Antibody variants against a RelE/ParE family toxin

The starting design is an antibody Fv that sits on a mostly helical surface of its target, a bacterial RelE/ParE family toxin from a type II toxin-antitoxin system. All structures and outcomes here are computed predictions, judged at the interface rather than measured.

Target: MRVFKTRTFQRWAAKSGVTDAMLRDVIAQMERGLIDVDLGGHLYKQRVALPGRGKSGSTRTIIATRFVDVLFFLYGFEKNDRDNISAKELALYRRLAHELLDMNDMQIVAALGKQILTEVSR

Starting design: VH: QVQLVQSGAEVKKPGASVKVSCKASGYTFRLQEIHWVRQAPGQGLEWMGYIEPYDGGTNYHQNFKDRVTMTRDTSISTAYMELSRLRSDDTAVYYCARLLAILQSPLGFDPWGQGTTVTVSS VL: DIVMSQSPSSLSASVGDRVTITCKSSQSLLQSLRRVNSLAWYQQKPGKSPKLLIYWADSRQSGVPDRFSGSGSGTDFTLTISSLQPEDFATYYCQQDYSGVTFGQGTKLEIK

Numbering is sequential along each chain. Antibody residues are marked heavy or light, and unmarked residues belong to the target.

Heavy I102, L103 and Q104, in CDR-H3, lie against T6, L92, L96, L100 and M103, with backbone hydrogen bonds to E99. Heavy E52 forms a salt bridge with R95. The light chain gathers around K114 and also reaches R7. Each trial changes the best design so far, called the template.

Trial 1 is heavy E52D, shortening the CDR-H2 acid paired with R95. Would this variant be predicted to bind more weakly than the template, or more strongly?

Result: Far more weakly, most likely. No reliable placement emerges for the antibody, so there are no new contacts to explain the loss.

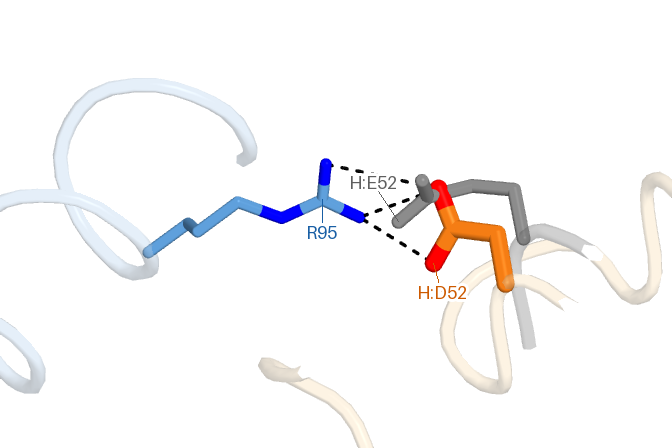
Heavy E52D beside R95, with the old side chain gray, the new one orange and the target blue. These views use one predicted model apiece and draw its polar contacts as dashes; the description keeps to bonds found in a majority of the models.

Trial 2 combines heavy I102Y with light Y55R/W56V. Heavy I102 rests on M103, light Y55 grazes M106, Q107 and A110, and light W56 covers A110, K114 and I116. Is this a gain in predicted affinity?

Result: No, it falls sharply. The binding arrangement becomes uncertain. Losing the broad tryptophan ring may cost packing, but the changes cannot be judged separately.

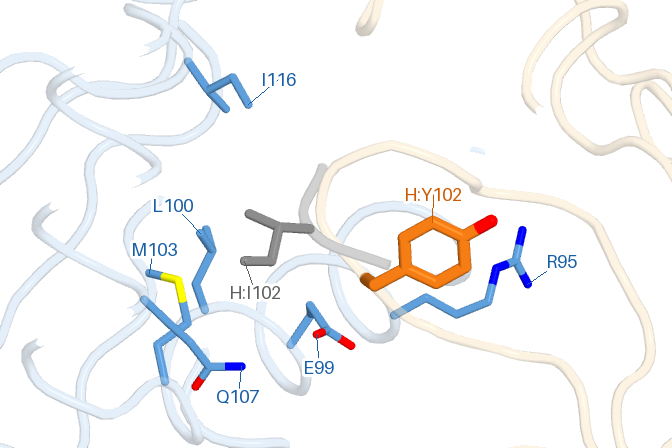
Heavy I102Y with nearby E99, M103 and Q107.

Trial 3, light D58W, puts a bulky ring in place of the CDR-L2 acid that pairs with K114. Which direction does modelled binding move?

Result: Steeply downward. The complex has no dependable pose, perhaps because tryptophan cannot supply the salt bridge.

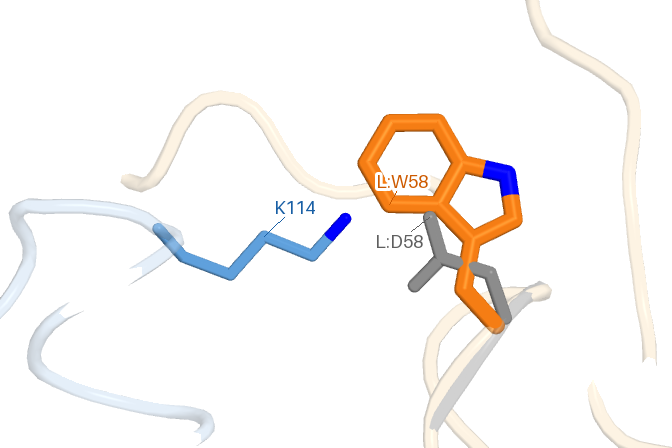
Light D58W near K114, laid onto the template's pose.

Trial 4 is light L33D in CDR-L1, where the leucine's backbone hydrogen-bonds to R7. Is this variant expected to bind worse?

Result: No, far better, and it becomes the template. The aspartate only brushes R7, so direct contacts do not explain the gain. Its negative charge may ease the repulsion between R7 and light R35.

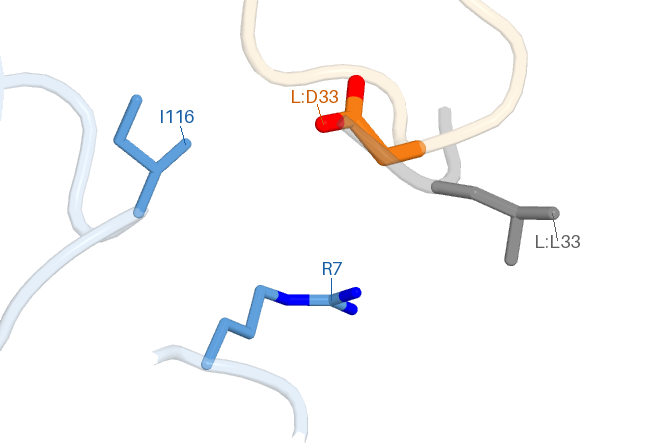
Light L33D with R7 and I116.

Trial 5 is heavy L103I. The leucine nestles against T6, L96 and L100, and its backbone bonds to E99. What's the verdict?

Result: Unfavourable, with much weaker predicted binding. Isoleucine keeps T6, L100 and the backbone bond but trades L96 for I116 and L117, while light V36 also gains I116. Branching closer to the backbone probably fits this hydrophobic patch less well, despite the added contacts.

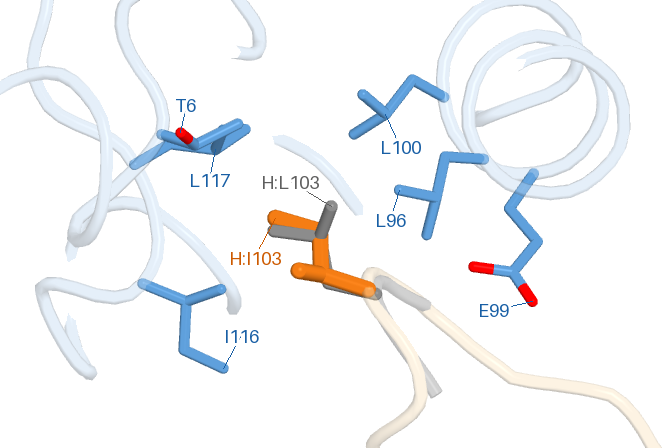
Heavy L103I among T6, L96, L100, I116 and L117.

Trial 6 is light R35D/V36Q/R60Y. Light R35 lies against the similarly charged R7 and hydrogen-bonds to Q115, light V36 meets K114, and light R60 skims M106. Would the modelled binding be weaker or stronger?

Result: Much weaker, most likely. The antibody cannot be placed with confidence. Lost contacts with Q115 and K114 may outweigh any relief of repulsion, though no one change can be blamed.

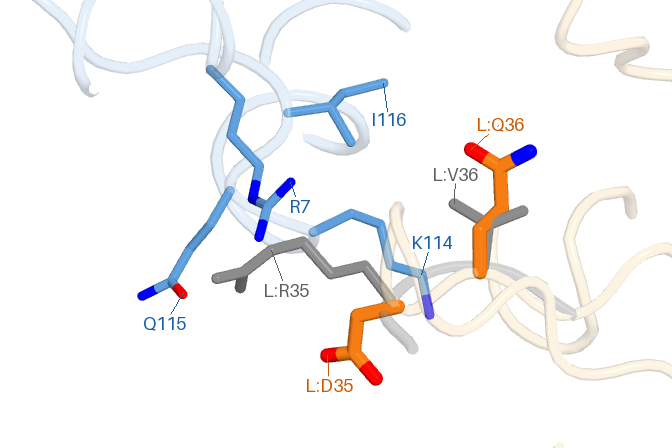
Light R35D/V36Q near R7, K114 and Q115, overlaid on the template's pose.

Trial 7 is light R35T/Y55D/D58L, replacing the arginine beside R7 and Q115, a framework tyrosine now resting on A110, and the acid paired with K114. Does predicted affinity improve?

Result: No, it drops greatly. No trustworthy pose results, plausibly because several light-chain supports are disturbed together.

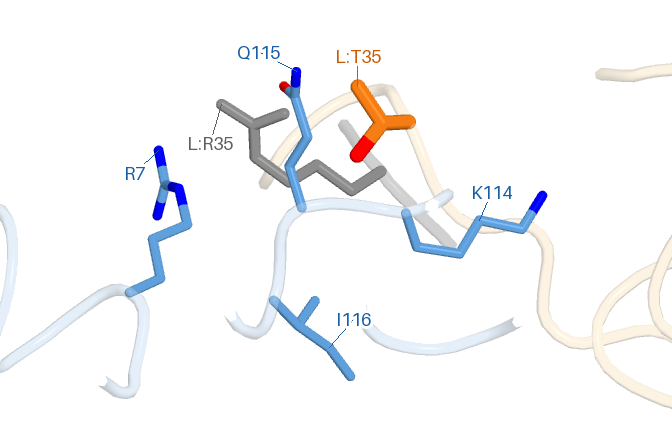
Light R35T near R7, K114 and Q115, superimposed on the template's pose.

Trial 8 makes light D58L alone, exchanging the salt-bridge partner of K114 for a hydrophobic residue of similar shape. Which way does computed binding move?

Result: Far downward. The pose is again uncertain. This change is damaging even without the other two, which suggests that the acid matters.

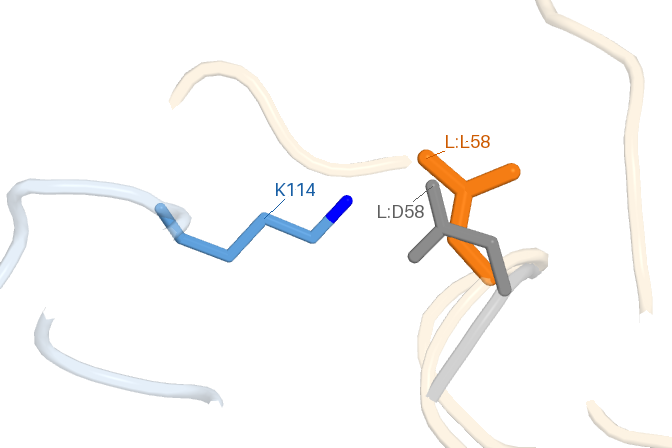
Light D58L beside K114, laid onto the template's pose.

Trial 9 returns to heavy E52D. The template now carries light L33D, and its heavy E52 makes only glancing contact with R95. Is the variant predicted to bind worse?

Result: No, better, and the change is carried forward. Aspartate forms a salt bridge with R95. In trial 1 this change disturbed an existing bridge, whereas here it supplies a missing one. The preferred length apparently depends on how the rest of the antibody sits.

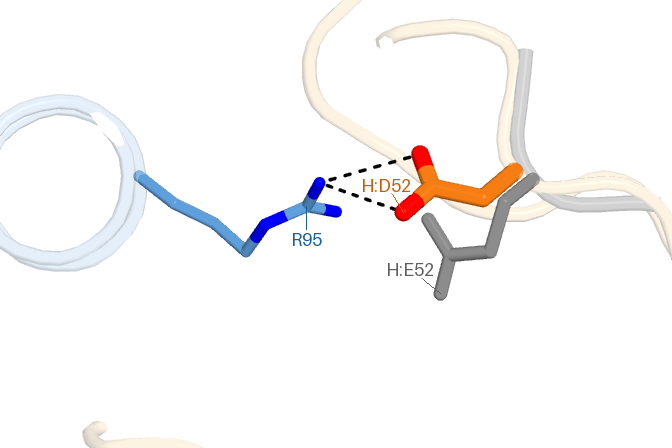
Heavy E52D next to R95.

Trial 10 is light D58N, turning the acid that pairs with K114 into an amide. What's the verdict?

Result: Unfavourable, with far weaker predicted binding. The model offers no reliable complex. Asparagine nearly matches aspartate in size, so missing charge is the likeliest explanation, and it fits tryptophan and leucine too.

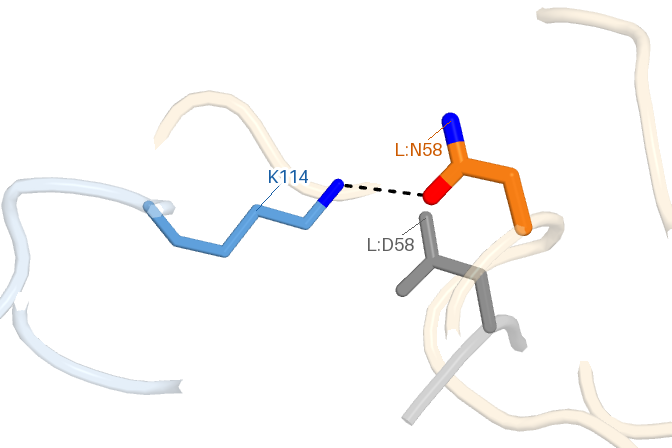
Light D58N next to K114.

Trial 11 is heavy Q32Y in CDR-H1, where glutamine leans on H98. Should we expect weaker or stronger binding than the template's?

Result: Weaker, most likely. Tyrosine hydrogen-bonds to D102 but gives up H98, and heavy I102 loses its packing against Q107. The new bond seems not to repay those losses.

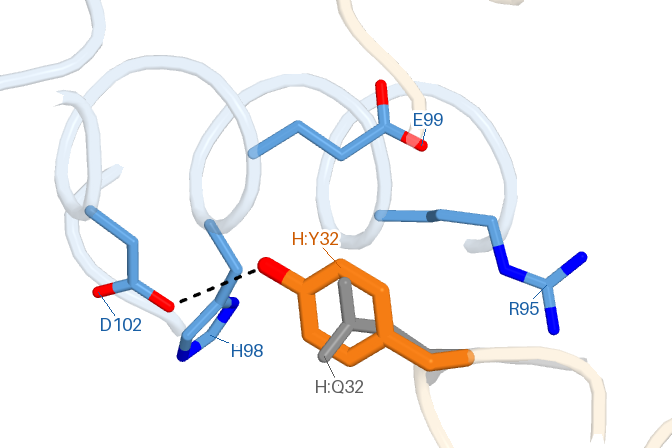
Heavy Q32Y with R95, H98, E99 and D102.

Trial 12 is heavy T28Q, lengthening a CDR-H1 residue that just reaches H98. Does this raise predicted affinity?

Result: No, it is about unchanged, and the template stays. Glutamine makes fuller contact with H98, but restraining a flexible side chain may offset that benefit.

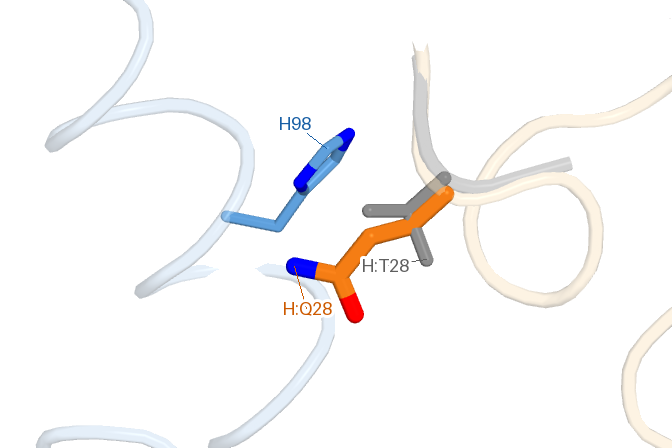
Heavy T28Q beside H98.

Trial 13 is light R35E, a charge reversal. The arginine currently lies against R7, K114 and Q115 and hydrogen-bonds to Q115. Which direction does predicted binding take?

Result: Downward. Glutamate merely grazes K114, although heavy L103 and light V36 both gain I116. Arginine's packing and hydrogen bond appear to be worth more than removing its like-charge encounter with R7.

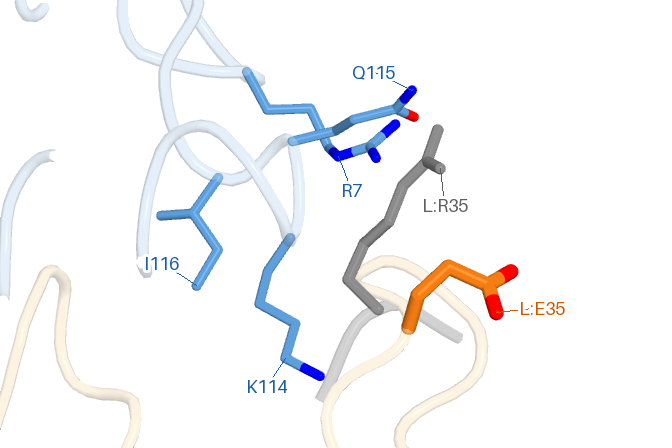
Light R35E among R7, K114, Q115 and I116.

Trial 14 is heavy R30T/L31V/S105K. Heavy L31 rests on H98 and bonds through its backbone to R95, while the other two have no steady target contact. Is this variant expected to bind worse?

Result: No, better, and all three changes enter the template. Heavy V31 keeps both contacts, heavy T30 brushes R95, and heavy K105 lies against I116. Heavy L103 also gains I116, and heavy T28 replaces heavy Q32 against H98. Fuller coverage of I116 may help, but the credit belongs to the set.

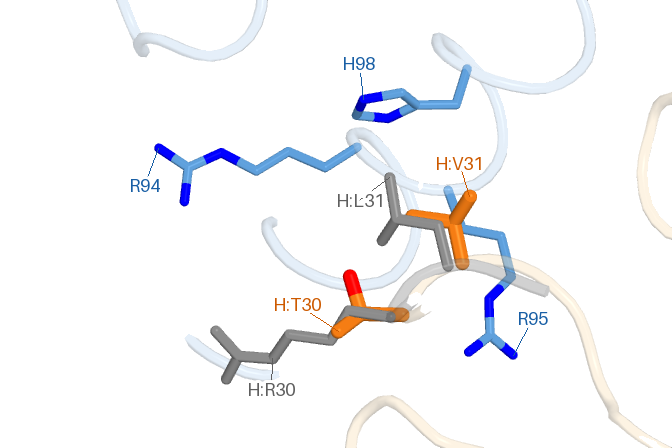
Heavy R30T/L31V with R94, R95 and H98.

Trial 15 is heavy L103F. The leucine now contacts T6, L100 and I116, with its backbone bonded to E99. What's the verdict?

Result: Unfavourable, as computed binding weakens. Phenylalanine adds T8, Y75 and L96 but leaves I116. Elsewhere, heavy T28 loses H98, heavy Q104 loses L92, and light R35 loses I116. The larger ring probably makes room for itself at the expense of the wider interface.

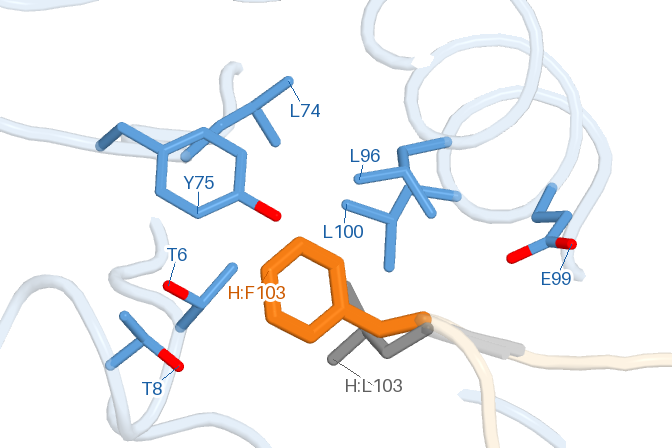
Heavy L103F among T6, T8, Y75, L96 and L100.

The best design overall comes from trial 14 and carries heavy R30T/L31V/E52D/S105K with light L33D. It is predicted to bind far better than the start, with a confidently modelled interface.

Final design: VH: QVQLVQSGAEVKKPGASVKVSCKASGYTFTVQEIHWVRQAPGQGLEWMGYIDPYDGGTNYHQNFKDRVTMTRDTSISTAYMELSRLRSDDTAVYYCARLLAILQKPLGFDPWGQGTTVTVSS VL: DIVMSQSPSSLSASVGDRVTITCKSSQSLLQSDRRVNSLAWYQQKPGKSPKLLIYWADSRQSGVPDRFSGSGSGTDFTLTISSLQPEDFATYYCQQDYSGVTFGQGTKLEIK

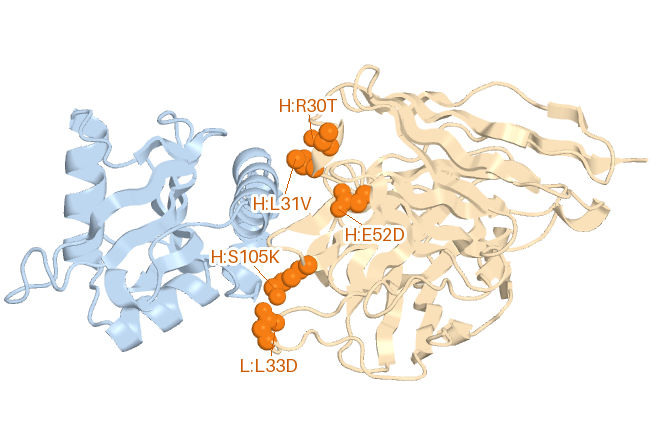
The whole final complex, with the target pale blue, the antibody pale orange and side chains that differ from the start as orange spheres.

What, then, does this target want? The predictions favour a CDR-H3 that packs along its hydrophobic surface and bonds through the backbone to E99, with leucine at heavy 103. They favour aspartate at light 58 for K114 and at light 33 near R7, and, once the latter is present, at heavy 52 for R95. The best design also keeps light R35 bonded to Q115 and light W56 across A110, K114 and I116, while heavy T30, V31 and K105 are favoured as a group.

The predictions argue against neutralising light 58, reversing the charge at light 35, placing isoleucine or phenylalanine at heavy 103, or putting tyrosine at heavy 32. A new contact or an appealing charge has to be weighed against the packing it displaces.